# Side-chain changes in a nanobody against a Sinirhodobacter populi stress protein

The starting design was a 124-residue nanobody modelled against the general stress protein FMN-binding split barrel domain-containing protein of Sinirhodobacter populi. All structures and binding changes here were predicted by computation rather than observed.

Target sequence: MTTGGADLSAPFHVIRRQEDHPMNETDETLNRTLWGLVTSERTVMLSLNAADALPRPMTALIEPGTDEKVNPVAWFYAGQNDPLVTELRQSGAANAPAFFTFTSRDHHLFATVRGAIAVSDDAAIRKRFSTPEAMSWFPDPQEPPVLLRFDPADAEIWNADFSFVDGVKLLLGAKAEDTLAAKVAKIAY

Starting nanobody: QVQLVESGGGLVQAGDSLTLSCAASGRTIRSYVMGWFRQHPGKEREFVASILPGGSGTYYADSVKGRFTISRDDVKNMVYLQMNSLKPEDTAVYYCAAGRFVKDESNPEDYDYWGQGTQVTVSS

Computed backbone of the complex, before any changes:
Amino acid sequence: MTTGGADLSAPFHVIRRQEDHPMNETDETLNRTLWGLVTSERTVMLSLNAADALPRPMTALIEPGTDEKVNPVAWFYAGQNDPLVTELRQSGAANAPAFFTFTSRDHHLFATVRGAIAVSDDAAIRKRFSTPEAMSWFPDPQEPPVLLRFDPADAEIWNADFSFVDGVKLLLGAKAEDTLAAKVAKIAY
Amino acid sequence: QVQLVESGGGLVQAGDSLTLSCAASGRTIRSYVMGWFRQHPGKEREFVASILPGGSGTYYADSVKGRFTISRDDVKNMVYLQMNSLKPEDTAVYYCAAGRFVKDESNPEDYDYWGQGTQVTVSS
Repeated sequence: MTTGGADLSAPFHVIRRQEDHPMNETDETLNRTLWGLVTSERTVMLSLNAADALPRPMTALIEPGTDEKVNPVAWFYAGQNDPLVTELRQSGAANAPAFFTFTSRDHHLFATVRGAIAVSDDAAIRKRFSTPEAMSWFPDPQEPPVLLRFDPADAEIWNADFSFVDGVKLLLGAKAEDTLAAKVAKIAY
Repeated sequence: QVQLVESGGGLVQAGDSLTLSCAASGRTIRSYVMGWFRQHPGKEREFVASILPGGSGTYYADSVKGRFTISRDDVKNMVYLQMNSLKPEDTAVYYCAAGRFVKDESNPEDYDYWGQGTQVTVSS
């Protein structure tokens, strides 16, 4: 007795994952919270993916997305001799893979955002974001800062809203990742 | 997922103009490098033009400089290729492409999404 059938489930080496799911309401809320906090608190640690240089503190200047989905563009000023600028210019590339990390001041929200970064000559954006605060890092008018455009690709967001109960669980030996994982969002832009 | 659909191809005479359109759906193209490539019969795809996010960074193959203009409309989610002073050697299938991480704008492997192509035929 033989069982015919070429479709006896060729084993997939990889179980199919759906990578482009629409955000659920919790993910949407965390994503909105992330970009609201980056906009108001401003400091991120920025790096190229393929650089030897360590991540650097940078002030993020946020251009909001174009519809009800939060899909912002982040802008940075960097010095003419910043390793990011040097690497981008020497590569001749249109853009490069980069990431930034963010920790909110109250330590309740953490994120890593991956994206593409490029040198920009956008005069309208430069005019819009040439505030005295942003320019105070670049006092030499003979060496104006370089404008960088960061286009987000995806993010992981941790909401570590430690309630009193959650703090007690951690002190009693509950796994931190189990407590924190209940509030993790993965965003595709 | 970005889906790209080209349109506007056809048969024209040498010296004519033609505008290709690329309609994107699924996601906004706001953050993508957009490109046009073309493929002559029996040959590999070759680069025609590219445009960076924001619209100011354009790049052209030498064979089309001064004759072709790439543009984008991120509100309408559209990319255009205006082709002027068409020559018989411009006859090809034209493809729209989108890449989020593009190191070399002229390298087709840097682009993640492709349209089905639209035929342009330039008769002498």

Numbering runs sequentially along each chain, without an antibody scheme. CDR3 lay along the target's Ala93–Asn95 loop, with the binder's Phe101 resting on nearby strands. CDR1 reached target Glu63, Asn71, Asp151 and the terminal Tyr189, while CDR2 met Asp121 and Arg149. Each step altered the binder's best sequence so far, called the parent sequence.

## Step 1: Glu105Ile

Glu105 in CDR3 rested against target Ala94. Predicted binding after Glu105Ile remained comparable, and the parent sequence stayed. Isoleucine only grazed Ala94, suggesting that neither side chain contributed much.

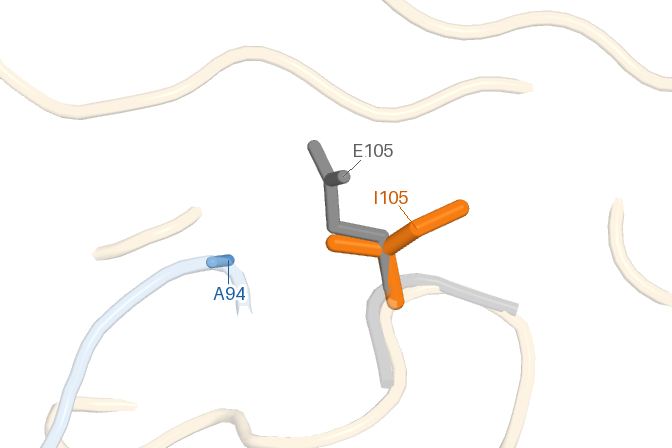
Glu105Ile beside target Ala94, with the old side chain gray, the new one orange and target residues blue. Each close-up shows one of several predicted models, with close polar atoms joined by dashes; the description keeps to bonds found in a majority of the models.

## Step 2: Ser31Phe

Ser31 in CDR1 touched and hydrogen-bonded to target Asp151. Binding-wise, the Ser31Phe variant was predicted to be improved, and it became the parent sequence.

The ring packed against target Pro72, Val73, Asp151, Pro152 and Tyr189. The pose shifted, bringing binder Pro53 onto Asp151 and pulling binder Arg27 off Tyr189. Covering this largely nonpolar patch probably outweighed the lost hydrogen bonds.

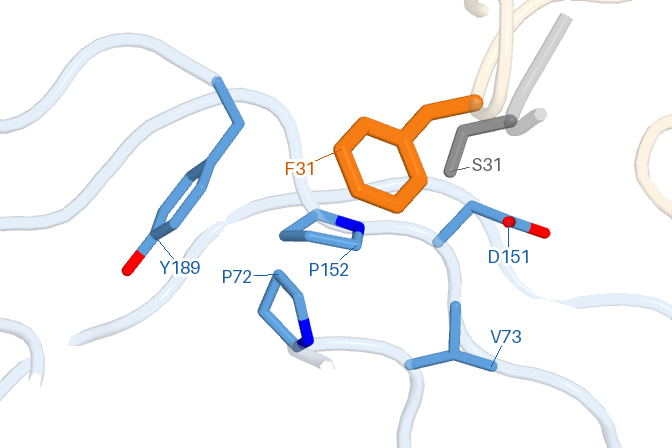
Ser31Phe among target Pro72, Val73, Asp151, Pro152 and Tyr189.

## Step 3: Phe31Met+Leu52Trp+Arg100Met

Phe31 occupied that patch, and Leu52 in CDR2 had no consistent contact. Arg100 in CDR3 touched target Ala153 and hydrogen-bonded to Asn95 and the backbones of Pro152 and Tyr189. The combination rendered the binder far less potent in the prediction and was dropped. No reliable pose emerged, and this step could not apportion the blame.

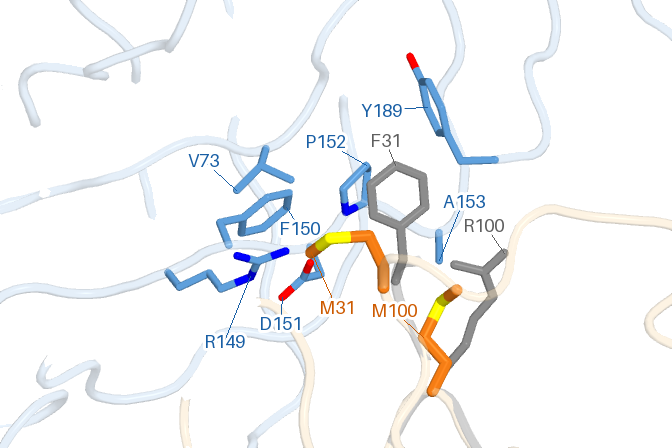
Phe31Met and Arg100Met overlaid on the parent pose, near target Val73, Asp151, Pro152 and Tyr189.

## Step 4: Arg100Val

Arg100 reached the target's Pro152 and Tyr189 backbones with its side chain. With Arg100Val alone, modelled binding worsened sharply, and the change was discarded. The model could not place the binder with confidence, plausibly because valine is short and has no side-chain hydrogen-bond donor.

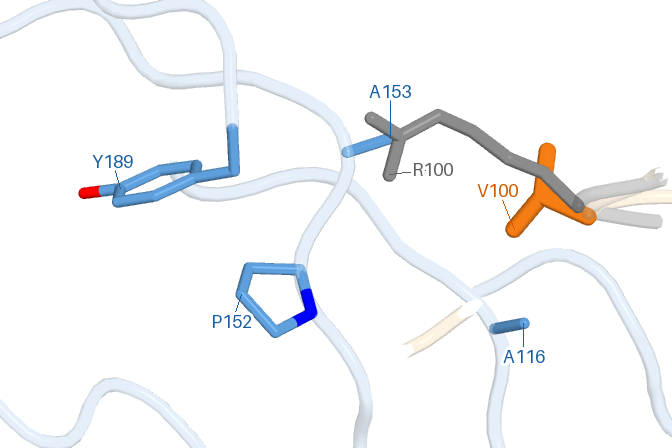
Arg100Val overlaid on the parent pose, near target Pro152, Ala153 and Tyr189.

## Step 5: Tyr59Phe+Asp104Asn+Glu105Tyr

In this parent sequence, Tyr59 in CDR2 and Asp104 and Glu105 in CDR3 all lacked persistent target contacts. Predicted binding improved after these changes, and all three were carried forward.

Tyr105 packed on target Gly92 and Ala94 and made a backbone-to-backbone hydrogen bond with Gly92. Asn104 also met Gly92, Phe59 brushed Ala93 and Ala94, and binder Leu52 and Val102 settled against Ala94. Neutral side chains may suit this small-residue loop better than carboxylates, although no change was isolated.

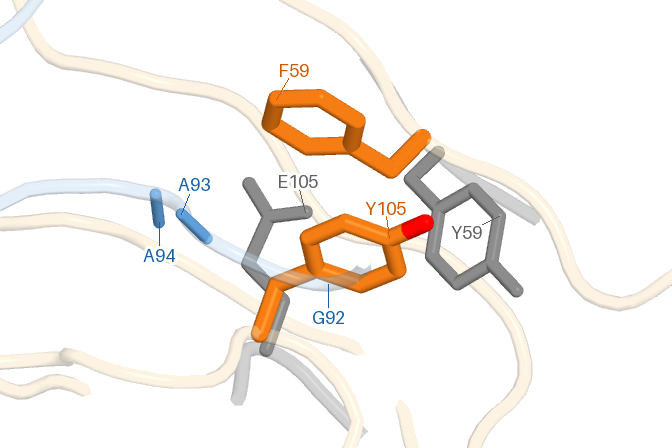
Glu105Tyr and Tyr59Phe beside target Gly92, Ala93 and Ala94.

## Step 6: Phe31Asn

Phe31 covered target Pro72, Val73, Asp151, Pro152 and Tyr189. The Phe31Asn variant was severely impaired in computed binding and was not kept. Its placement was uncertain, and a small polar amide probably could not replace the ring's packing.

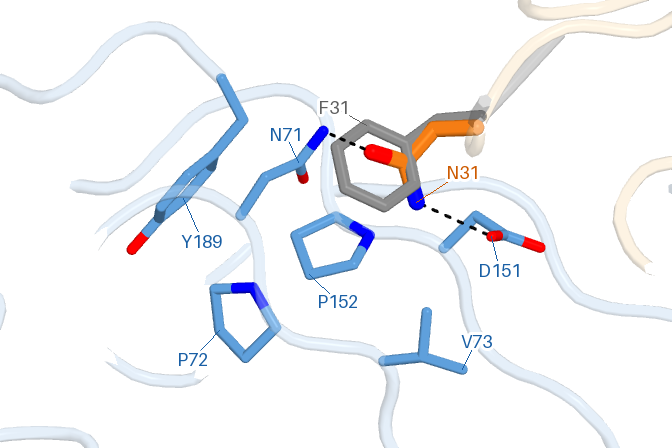
Phe31Asn near target Pro72, Val73, Asp151, Pro152 and Tyr189.

## Step 7: Arg100Met

Arg100 still bridged the target's Pro152 and Tyr189 backbones. Arg100Met by itself made the binder far weaker in the prediction, with no dependable pose, so arginine stayed. Methionine keeps much of arginine's length, so this result and the valine one pointed to the guanidinium group as the important part.

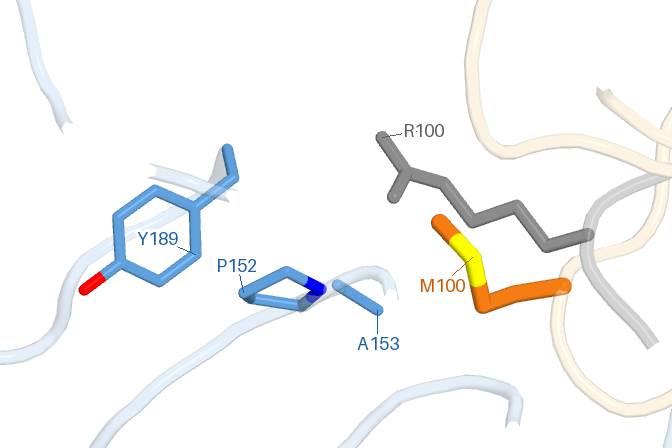
Arg100Met near target Pro152, Ala153 and Tyr189.

## Step 8: Asn104Gly

Asn104 lay against target Gly92. For Asn104Gly, expected binding fell steeply, and the parent sequence stood. No trustworthy complex resulted. That small contact hardly explains the loss, though glycine may have loosened CDR3.

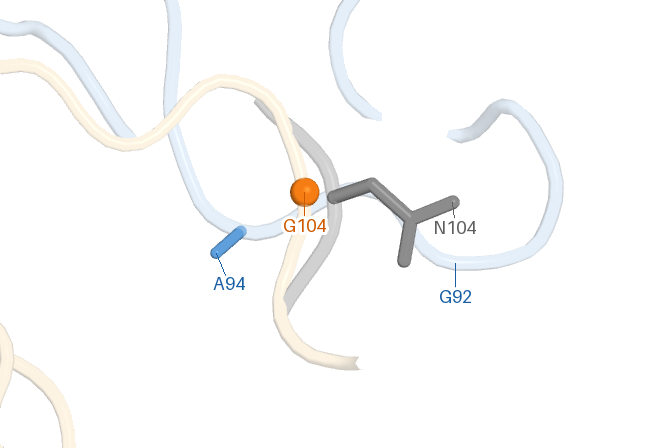
Asn104Gly overlaid on the parent pose, near target Gly92 and Ala94.

## Step 9: Phe101Ile

Phe101 in CDR3 rested on target Pro97, Gly115 and Ala116. Predicted binding after Phe101Ile deteriorated greatly, and the change was dropped. The pose was unresolved. These small residues probably offer a shallow surface that a flat ring covers better than a branched chain.

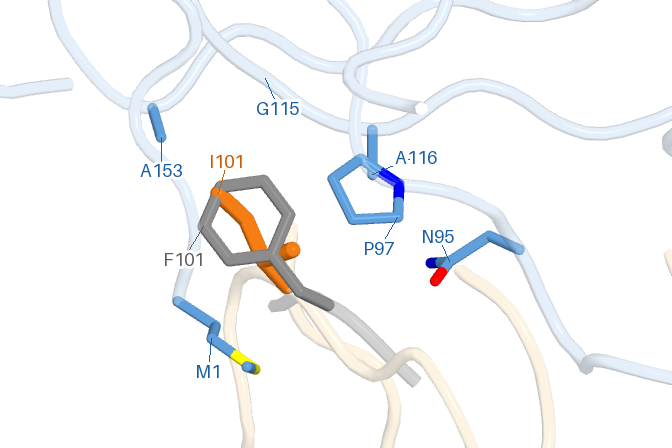
Phe101Ile near target Pro97, Gly115, Ala116 and Ala153.

## Step 10: Gly54Asp+Lys103Thr+Tyr105Ile

Gly54 in CDR2 grazed target Arg149. Lys103 touched target Pro97 and paired backbones with Ala94, while Tyr105 covered Gly92 and Ala94. In modelled binding, this variant was heavily impaired and was set aside. Without a credible pose, disruption in CDR2 could not be distinguished from disruption in CDR3.

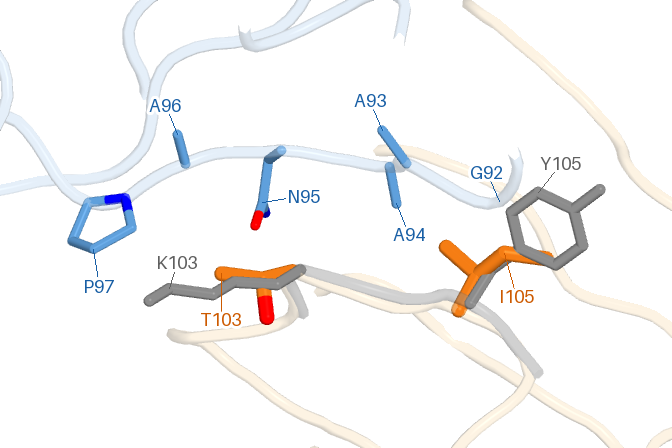
Lys103Thr and Tyr105Ile overlaid on the parent pose, along target Gly92 to Pro97.

## Step 11: Pro53Thr

Pro53 in CDR2 packed against target Asp151. Pro53Thr left the binder much less potent by prediction and was not retained. The model found no convincing placement, perhaps because proline's rigidity had held the loop in shape.

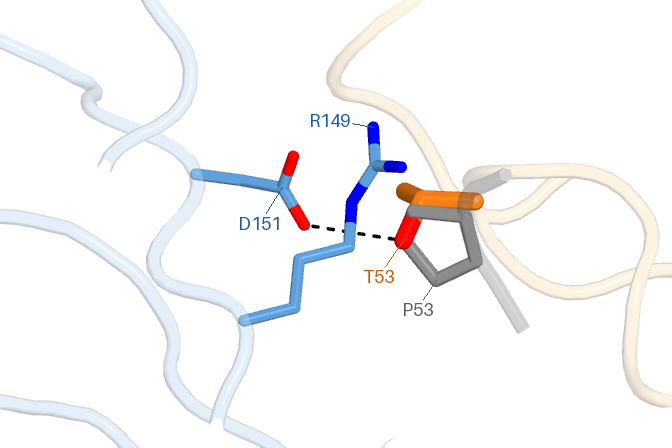
Pro53Thr near target Arg149 and Asp151.

## Step 12: Gly57Met

Gly57 in CDR2 had no lasting target contact. With Gly57Met, computed binding improved, giving a new parent sequence.

Methionine packed on target Ser120 and Asp121, and the neighbouring binder Ser56 gained contact with Asp122. A long, flexible side chain apparently reached surface that glycine had left uncovered.

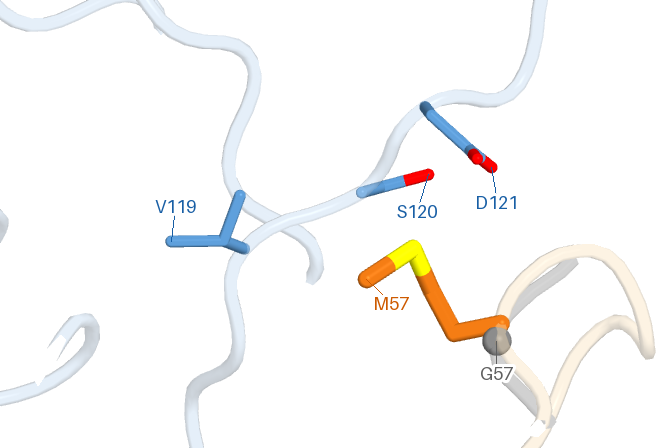
Gly57Met beside target Val119, Ser120 and Asp121.

## Step 13: Arg27Phe+Pro53Tyr+Tyr105Arg

Arg27 in CDR1 was again hydrogen-bonded to the backbone of target Tyr189. Pro53 touched target Asp151, and Tyr105 lay along Gly92 to Ala94. Predicted binding deteriorated sharply after these changes, and they were discarded. No reliable pose remained, and any of them could have been responsible.

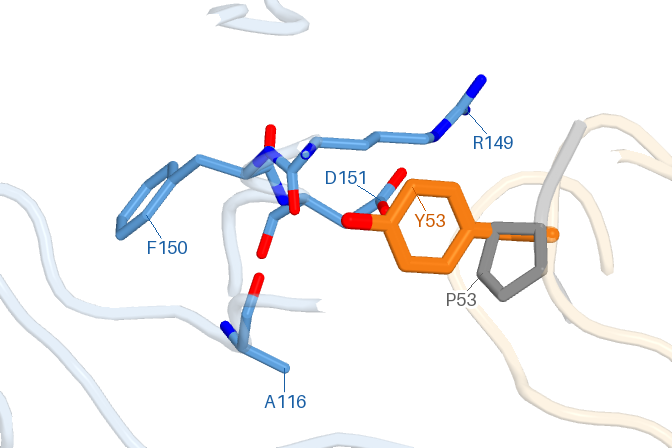
Pro53Tyr overlaid on the parent pose, near target Ala116, Arg149, Phe150 and Asp151.

## Step 14: Gly54Glu

Gly54 made only glancing contact with target Arg149. The Gly54Glu variant was predicted to be greatly impaired, so glycine stayed. Although a salt bridge might seem available, the binder could not be placed with confidence. The turn may need glycine's backbone freedom or lack room for a side chain, which would also fit the earlier variant containing aspartate here.

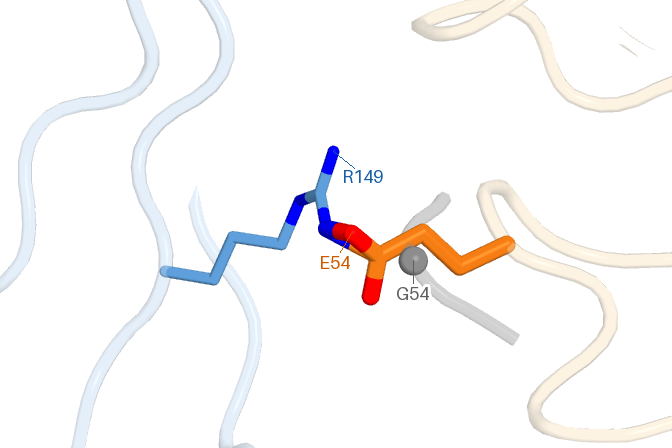
Gly54Glu near target Arg149.

## Step 15: Pro53Leu+Ser56Ala+Lys103Ser

Pro53 touched target Asp151, Ser56 hydrogen-bonded to Asp121 and touched Asp122, and Lys103 paired backbones with Ala94. Together the changes rendered the binder far weaker in the model and were dropped. The pose was indeterminate. Losing proline might have sufficed, as in step 11, but losing the serine hydroxyl or the lysine could also have mattered.

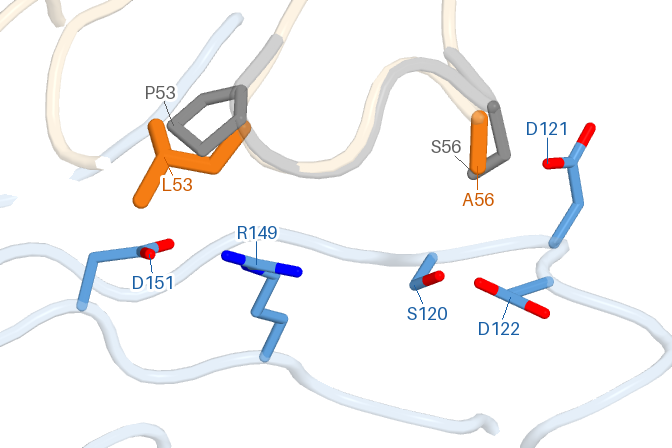
Ser56Ala and Pro53Leu overlaid on the parent pose, near target Asp121, Asp122, Arg149 and Asp151.

## Step 16: Phe31Asn

In the parent sequence now carrying Met57, Phe31 packed on target Val73, Asp151, Pro152 and Tyr189. With Phe31Asn, predicted binding worsened, though less drastically than in step 6, and phenylalanine stayed.

This time a pose held. Asparagine touched only Asp151, binder Arg100 lost its hydrogen bond to Pro152, and binder Arg30 moved its bond to the backbone of target Asn71. The lost nonpolar packing was the likely cost.

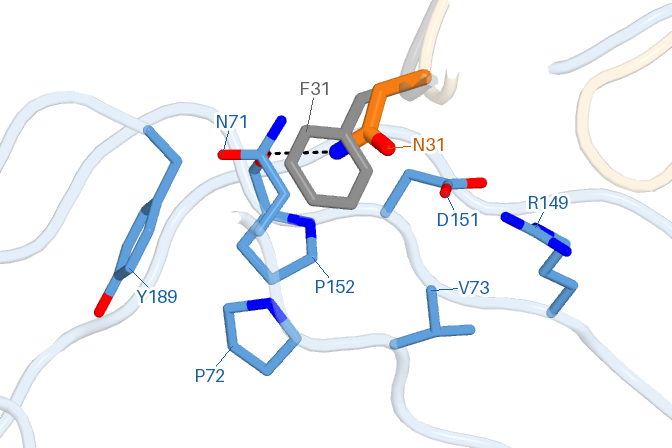
Phe31Asn near target Asn71, Val73, Asp151, Pro152 and Tyr189.

## Step 17: Phe31Trp

Phe31 again sat between target Val73, Asp151, Pro152 and Tyr189. Modelled binding after Phe31Trp deteriorated severely, and the change was not kept. No dependable pose emerged, suggesting that the larger indole did not fit where a phenyl ring did.

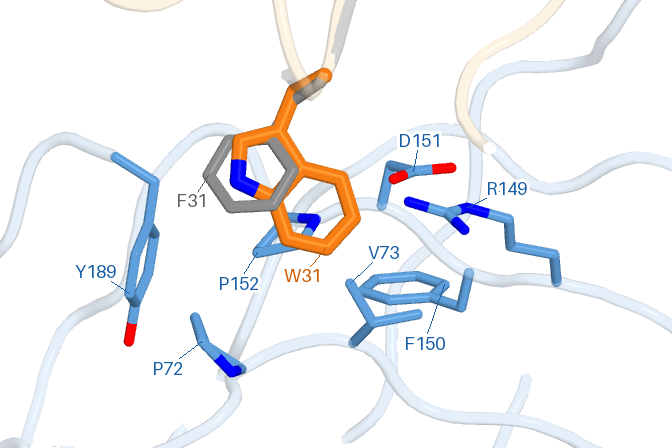
Phe31Trp overlaid on the parent pose, near target Val73, Asp151, Pro152 and Tyr189.

## The resulting design

The best design came from step 12 and carried Ser31Phe+Gly57Met+Tyr59Phe+Asp104Asn+Glu105Tyr. It was predicted to bind far better than the start, with a confidently modelled interface.

Final nanobody: QVQLVESGGGLVQAGDSLTLSCAASGRTIRFYVMGWFRQHPGKEREFVASILPGGSMTFYADSVKGRFTISRDDVKNMVYLQMNSLKPEDTAVYYCAAGRFVKNYSNPEDYDYWGQGTQVTVSS

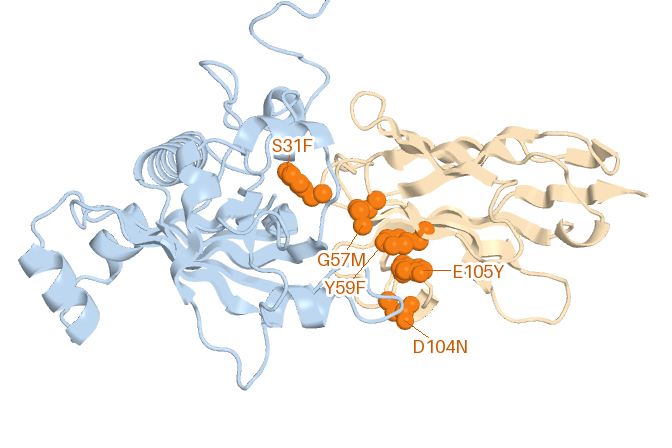
The final complex, with the target pale blue, the binder pale orange and side chains that differ from the start as orange spheres.

## What this target wants from a binder

The predictions favored phenylalanine at binder position 31, against target Val73, Pro152 and Tyr189, and at 101, over Pro97, Gly115 and Ala116. Between those patches they favored Arg100, donating hydrogen bonds to the target backbone.

Along the target's Gly92–Asn95 loop, the preferred CDR3 paired backbones through Val102, Lys103 and Tyr105 and kept Asn104, although tyrosine's benefit was seen only in combination. In CDR2, the model favored Pro53 and Gly54, with Met57 reaching target Ser120 and Asp121.

The predictions argued against a small polar or oversized residue at 31, nonpolar replacements for Arg100, isoleucine at 101, glycine at 104, and replacing Pro53 or putting an acid at 54.